# Editing a nanobody against a winged helix-turn-helix protein

The target is a winged helix-turn-helix domain-containing protein from Streptosporangiaceae.

Target sequence: MREPWPFEKVAAAVIEGIDRGGYEPDEVLPSETEMMEEYGVAKKTVRAAVALLREQGWVCTVPTIGTFVASRDKWPTAS

Starting nanobody, numbered sequentially along the chain: QVQLVESGGGLVQAGGSLRLSCAASGSISSIMVMGWYRQAPGKERELVAAIAISSGKTYYADSVKGRFTISRDNAKNTVYLQMNSLKPEDTAVYYCAAYLRREPPGYWGQGTQVTVSS

Predicted starting complex, target first:
């Protein structure tokens, strides 16, 4: 088993927050700065985590507003 | 594979009203957010308003709060921008945008001109 990269750990924590209701569907995630502070990581690590979440289909980034958590019926785990 | 068609632009006197429409077609079930951006000549494109399609939660630029209202009709796959108390500085091309899960950047319409005369 390979050890996950820091950005993978952040992405997993965000997914757990989504699943547990810590981040609501259709709501905006904390800012990059807030996530840096929350997870104790550099900005590029937050951006890599968000990019991974977007690639997986957990979030949608909208210019000026922020990064939205996908609607529940659109989560990667939804069938 | 989303198409967006704007309508409702035109020329109006200051203090007047216009209602913009944006009809979405194609793979519309993947749309999470729709919104309006505007661009005046020589300026950068800026957010006007956005709406989360599932929840109906709305977002507005400070410059239009209290004057503009975004709404949705999910049965028609259409969002509207009601623009009241229009000012000459609202003159711009207004673009509809749609943001899908996993598909950055977003989809954009062709734009509709809004001109507010003094």
């Amino acid at each position: 088993m390979r050890e996950p990269w820091p950005f993978e750990k952040v992405a997993a924590a965000v997914i757990e927050g989504i699943d547990r209701g810590g981040y609501e569907p259709d709501e905006v995630l904390p800012s990059e700065t807030e996530m840096m502070e929350e997870y104790g990581v550099a900005k590029k690590t937050v951006r890599a985590a968000v990019a991974l979440l977007r690639e997986q289909g957990w979030v949608c980034t909208v210019p000026t507003i922020g990064t939205f958590v996908a609607s529940r019926d659109k989560w990667p785990t939804a069938s | 594979q989303v198409q967006l068609v704007e309508s409702g632009g035109g020329l109006v006197q200051a203090g007047g009203s216009l209602r913009l429409s944006c009809a979405a077609s194609g793979s519309i079930s993947s749309i999470m957010v729709m919104g309006w951006y505007r661009q005046a000549p020589g300026k950068e494109r800026e957010l006007v308003a956005a709406i989360a399609i599932s929840s109906g939660k709305t977002y507005y630029a400070d410059s239009v709060k209290g004057r503009f209202t975004i709404s949705r009709d999910n049965a028609k796959n259409t969002v509207y921008l009601q623009m009241n108390s229009l000012k000459p500085e609202d003159t711009a091309v207004y673009y509809c945008a749609a943001y899908l899960r996993r598909e950055p950047p977003g989809y954009w319409g062709q734009g509709t001109q809004v001109t507010v005369s003094s």

Every structure and outcome here is computed rather than measured, so all statements about binding are predictions.

## 1. How does the binder fare with S to K at position 55 and L to W at position 100?

This mutant underperforms the starting design in silico. Beforehand, S55 in the binder's CDR2 rests against target D26, and L100 in CDR3 only grazes target C60. Lysine might seem a good partner for aspartate, but the mutant has no reliable predicted placement, so neither edit can be judged through its contacts.

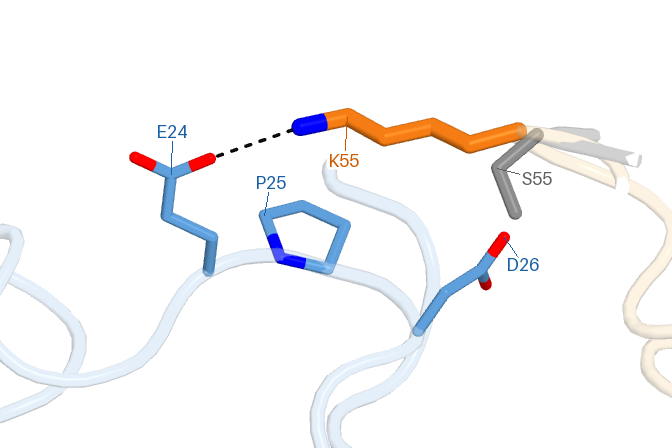
S to K at position 55 near target E24, P25 and D26, with the old side chain gray, the new one orange and target residues blue. Only one of the repeated predictions is pictured each time, with dashes for its possible hydrogen bonds; a bond that most other predictions lack is treated as absent in the text.

## 2. What about S to K at position 55 with Y to L at position 59?

The pair underperforms the starting design by a large margin in silico. The binder's Y59, in CDR2, lies against I65 and F68 on the target's strands. Leucine is hydrophobic but lacks the broad ring, which may matter here. The complex is too uncertain to show new contacts.

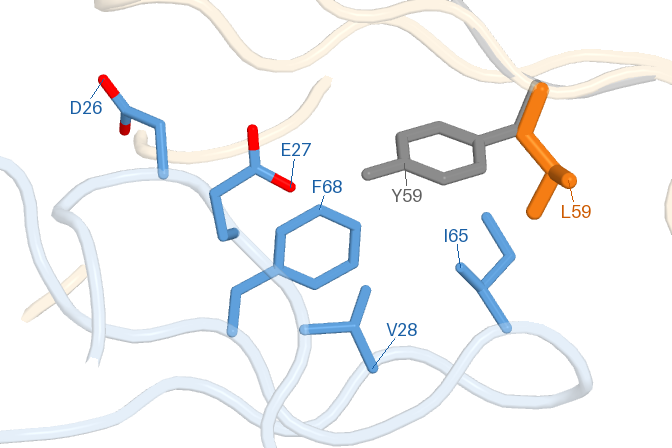
Y to L at position 59, overlaid on the earlier pose near target I65 and F68.

## 3. What follows from I to T at position 31 and S to N at position 54?

In silico, the mutant underperforms, and the starting design stays ahead. The binder's I31, in CDR1, just brushes target K74, while its S54, in CDR2, hydrogen-bonds to target S71. The longer asparagine may not reproduce that bond, but there is no dependable model to check.

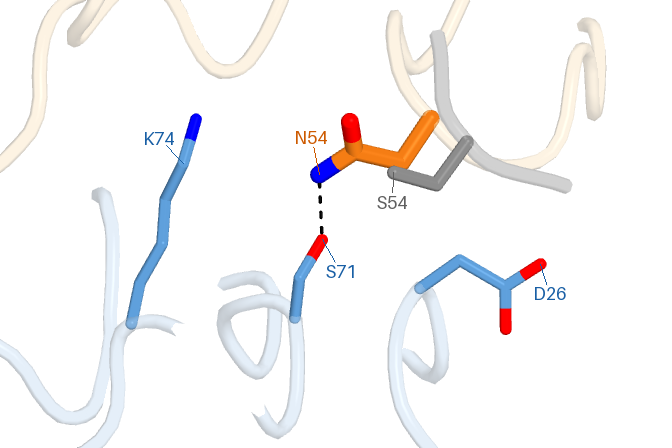
S to N at position 54 near target D26, S71 and K74.

## 4. How do Y to W at position 99 and R to I at position 101 compare?

Together they outperform the starting design by a wide margin in silico. Both sit in the binder's CDR3. W99 covers target V62 and P63 as tyrosine did, with a larger ring system. I101 gives up arginine's hydrogen bond to the backbone of target K74, keeps the contact with target G57 and adds target V59.

Elsewhere, the binder's framework Y37 gains packing against target P63, its R102 loses a hydrogen bond to the target's E55 backbone, and its P104 leaves target R54. Closer nonpolar packing may outweigh those losses, though the credit cannot be divided between the edits. Both carry forward in the best design so far.

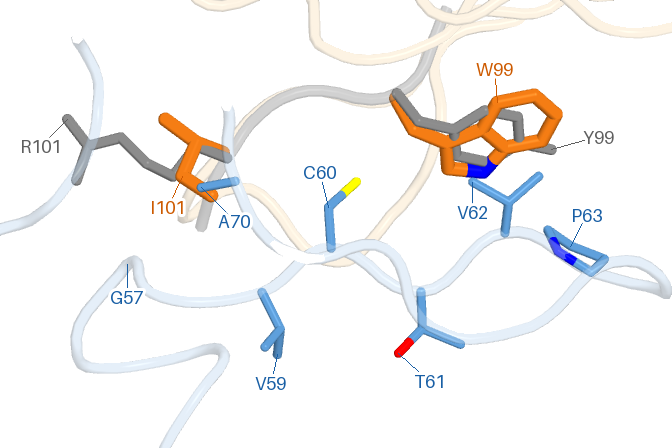
R to I at position 101 and Y to W at position 99 near target G57, V59, V62 and P63.

## 5. What happens with I to T at position 31 and Y to I at position 59?

This mutant heavily underperforms the best design so far in silico. The binder's I31 makes only a glancing contact with target K74, but its Y59 now spans target V28, I65 and F68. Isoleucine may be too compact to cover that patch, although the mutant yields no trustworthy structure.

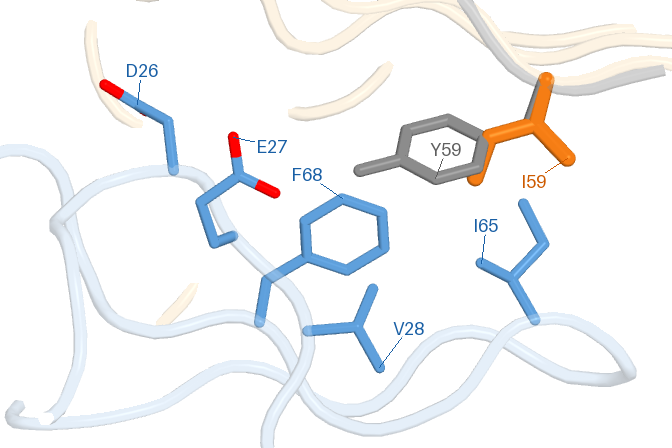
Y to I at position 59, overlaid on the earlier pose near target V28, I65 and F68.

## 6. Where do V to L at position 33 and S to D at position 55 lead?

They underperform by a large margin in silico. In the binder's CDR1, V33 touches target V62 and F68, whereas the longer L33 trades V62 for I65. Binder D55 makes a backbone hydrogen bond with target D26 but brings two negative charges close together.

The binder's K57 also loses its salt bridge to target E27, and its M32 leaves target K74. New contacts from binder S54 to target D26 and binder I101 to target K74 apparently do not compensate.

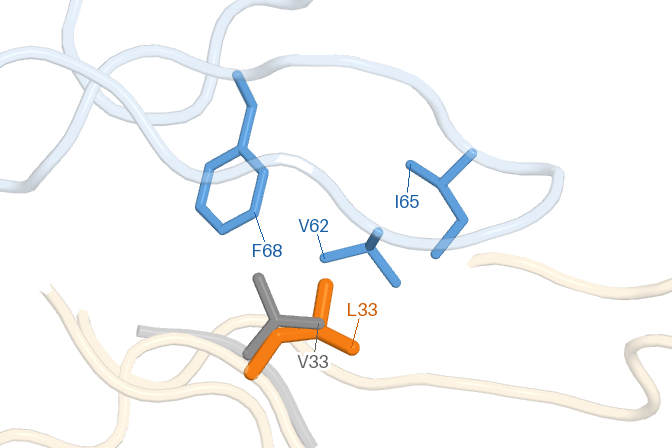
V to L at position 33 near target V62, I65 and F68.

## 7. What is the effect of S to W at position 54 and R to K at position 102?

In silico, the mutant greatly underperforms the best design so far. Binder W54 spreads over target P25, D26 and S71 and gains a backbone hydrogen bond with D26, but loses serine's bond to S71. In CDR3, K102 touches target Q56 and G57 without arginine's hydrogen bond to the Q56 backbone. The salt bridge from binder K57 to target E27 also goes, suggesting that the added surface comes at the cost of useful polar links.

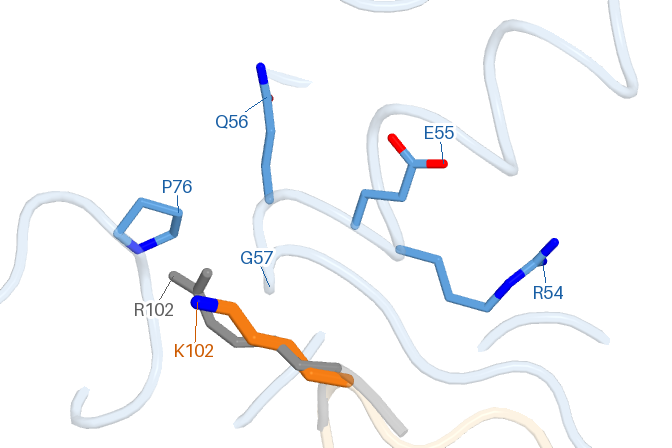
R to K at position 102 near target Q56 and G57.

## 8. How does the binder respond to M to F at position 32 and I to Y at position 101?

It underperforms sharply in silico. In the binder's CDR1, M32 lies among target C60, A70, S71 and K74, and F32 keeps all but S71. Binder Y101 meets target K74 instead of G57 and V59, and the salt bridge to target E27 disappears. Rigid rings may fit these spots less well than aliphatic chains.

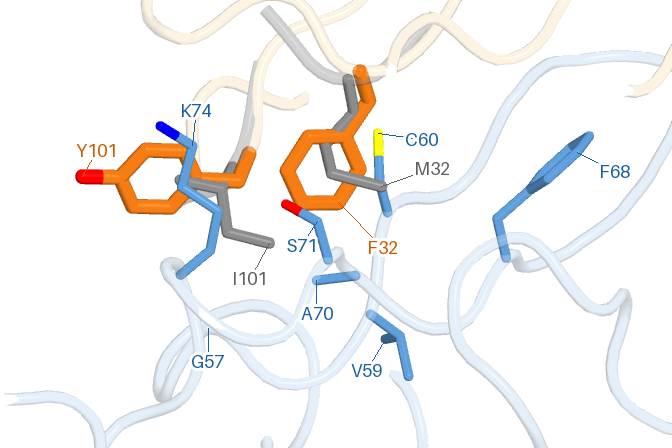
M to F at position 32 and I to Y at position 101 near target G57, V59, C60, A70, S71 and K74.

## 9. What comes of S to I at position 30 and I to R at position 101?

The mutant underperforms the best design so far in silico. Position 30, in the binder's CDR1, only skims target K74 with either side chain. Binder R101 regains its hydrogen bond to the K74 backbone but loses target V59, while binder R102 bonds to the target's E55 backbone again. Since little changes at position 30, the result hints that nonpolar packing at 101 is worth more than these bonds.

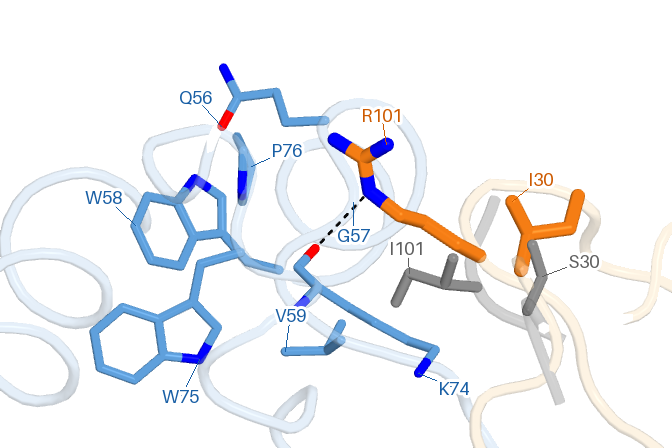
I to R at position 101 and S to I at position 30 near target G57, V59 and K74.

## 10. How do Y to R at position 59 and I to V at position 101 perform?

This combination underperforms in silico. Binder R59 forms a salt bridge with target E27 and still reaches target I65 and F68, but drops V28. The shorter V101 touches target K74 in place of G57 and V59. Binder W99 adds target C60 and binder R102 packs against target Q56, yet these gains seem not to repay the lost hydrophobic contacts.

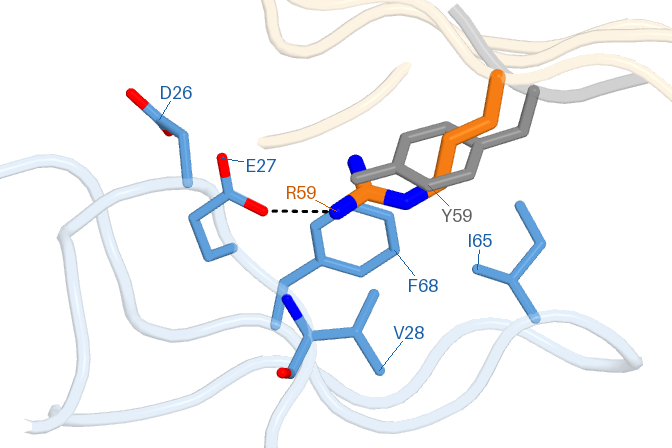
Y to R at position 59 near target E27, V28, I65 and F68.

## 11. What do A to M at position 50 and L to F at position 100 do?

They strongly underperform the best design so far in silico. In the binder's CDR2, M50 presses against target I65, which alanine hardly reaches, while F100 grazes target C60 just as leucine does. Binder I101 gains target K74, but binder V33 loses target F68. Methionine may crowd that neighboring contact, though the contacts do little to explain so large a drop.

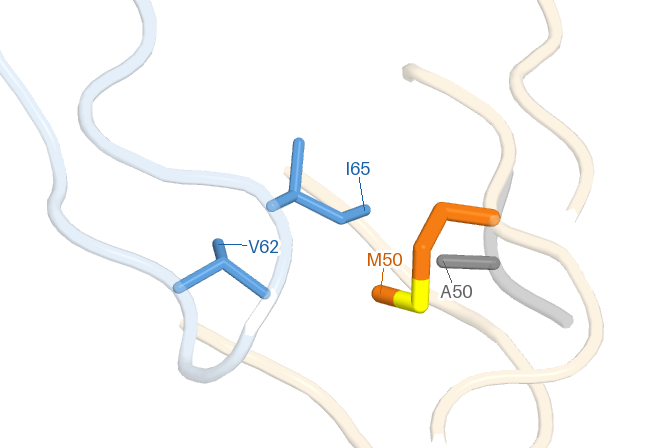
A to M at position 50 near target V62 and I65.

## 12. What about W to Y at position 99 with I to F at position 101?

A large gap opens in silico, with the mutant underperforming. The edits shrink the binder's ring over target V62 and P63 and put a bulky ring where isoleucine meets target G57 and V59. Either could spoil the fit, but the predicted placement is too uncertain to tell.

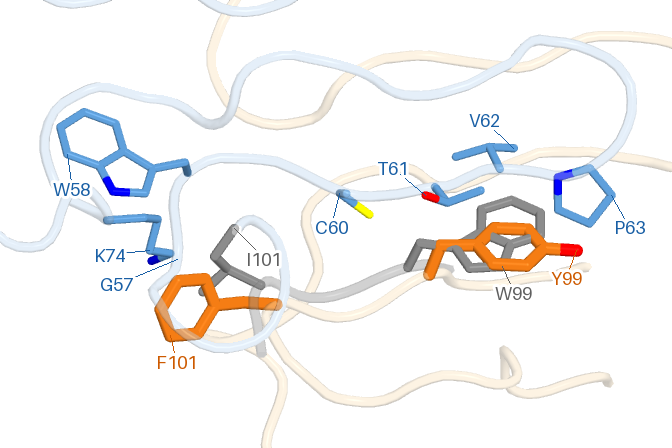
W to Y at position 99 and I to F at position 101 near target G57, V62 and P63.

## 13. How does the binder do with S to I at position 55 and L to P at position 100?

It outperforms the best design so far in silico. Binder I55 rests against target D26 as serine did, and P100 remains at the fringe of target C60. Binder K57 stops packing against target E27 but keeps the salt bridge.

These contacts do not explain the gain. Proline restricts the backbone and might steady CDR3, while isoleucine offers more packing surface. Both edits carry forward, joining W99 and I101.

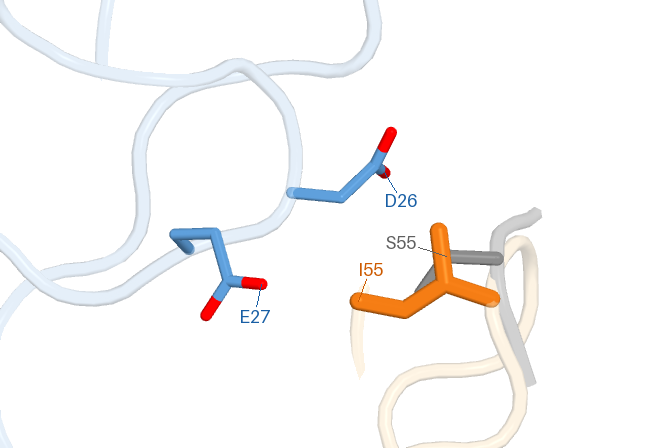
S to I at position 55 near target D26 and E27.

## 14. What results from I to V at position 31 and Y to T at position 59?

The mutant underperforms the new best design by a wide margin in silico, and has no reliable structure. The binder's position 31 is only lightly engaged with target K74, whereas small, polar threonine at 59 seems unlikely to cover target V28, I65 and F68 as tyrosine does.

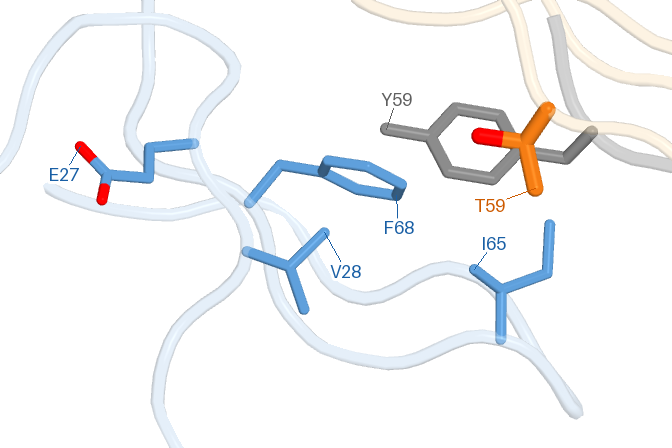
Y to T at position 59, overlaid on the earlier pose near target V28, I65 and F68.

## 15. Where do W to Y at position 99 and I to R at position 101 leave the design?

It underperforms severely in silico. The edits restore the starting CDR3 residues where binder W99 covers target V62 and P63, and binder I101 now reaches target G57, V59, A70 and K74. No dependable placement emerges, but the result suggests that I55 and P100 cannot stand in for this pair.

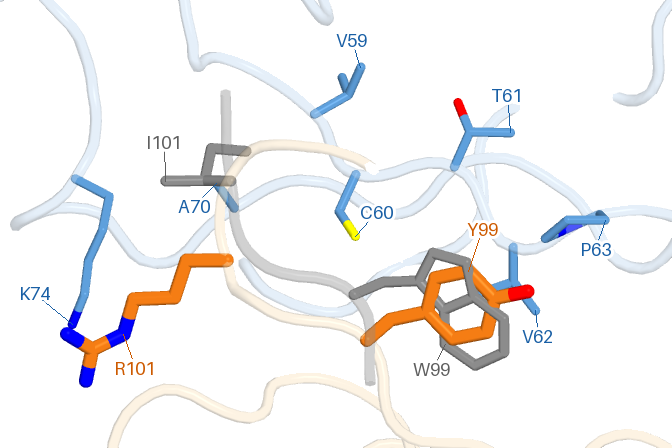
I to R at position 101 and W to Y at position 99 near target V59, V62, P63, A70 and K74.

## 16. What happens with I to S at position 55 and I to R at position 101?

In silico, this mutant greatly underperforms the best design so far. Binder S55 hydrogen-bonds to target D26, and binder R101 to the target's K74 backbone. However, position 101 loses target V59 and A70, binder M32 loses target K74, and binder R102 loses its bond to the target's Q56 backbone. Again, new hydrogen bonds appear not to make up for lost packing.

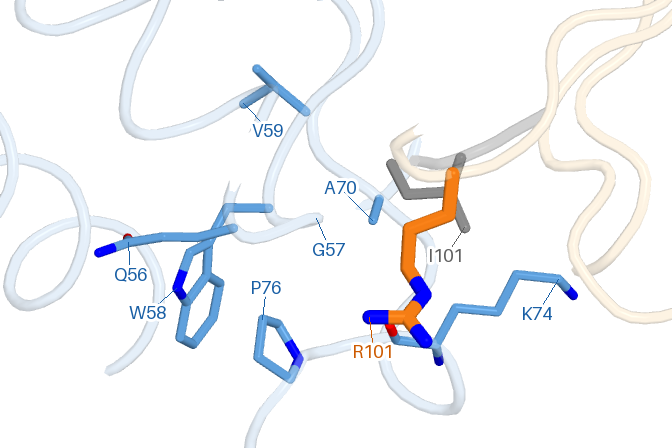
I to R at position 101 near target G57, V59, A70 and K74.

## 17. How do I to W at position 31 and I to Q at position 101 fare?

They underperform by a large margin in silico. Tryptophan adds bulk where binder I31 only brushes target K74, and glutamine puts a polar amide where binder I101 meets target V59 and A70. Without a credible model of the complex, the cause remains open.

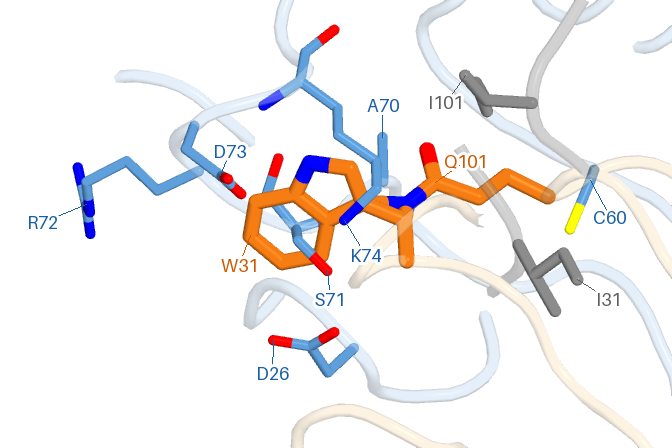
I to Q at position 101 and I to W at position 31, overlaid on the earlier pose near target C60, A70, S71 and K74.

## Which design comes out on top?

Mutant 13 is the overall best, far outperforming the starting design in silico with a confidently predicted interface. It carries S to I at position 55, Y to W at position 99, L to P at position 100 and R to I at position 101.

Final sequence: QVQLVESGGGLVQAGGSLRLSCAASGSISSIMVMGWYRQAPGKERELVAAIAISIGKTYYADSVKGRFTISRDNAKNTVYLQMNSLKPEDTAVYYCAAWPIREPPGYWGQGTQVTVSS

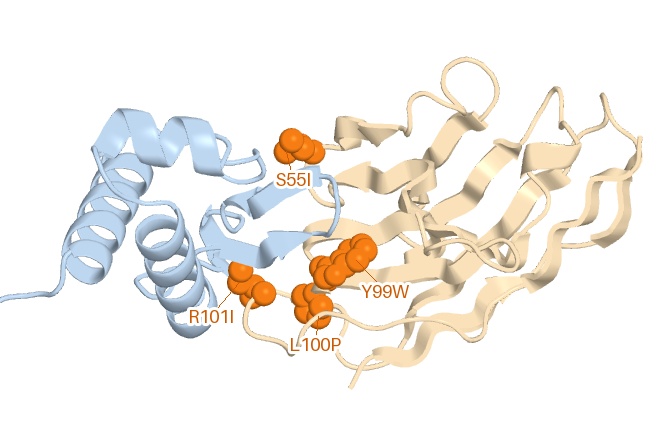
The whole final complex, with the target pale blue, the binder pale orange and side chains that differ from the start as orange spheres.

## What does this target want from a binder?

The predictions favor hydrophobic coverage of the target's strands and adjoining loops. That means tryptophan at binder position 99 over target V62 and P63, isoleucine at 101 against G57, V59, A70 and K74, and tyrosine at 59 across V28, I65 and F68. The binder's M32, V33, Y37 and L47 fill out this surface. Isoleucine at 55 and proline at 100 are favored as a pair.

The favored design also keeps hydrogen bonds from binder S54 to target S71 and from binder Y37 and R102 to the target backbone, plus the salt bridge from binder K57 to target E27.

Because edits come in pairs, individual effects remain inferences. Still, the predictions argue against replacing the binder's Y59, putting aromatic, polar or shorter residues at 101, placing a charge at 55 beside target D26, or adding bulk at 32, 33, 50 and 54.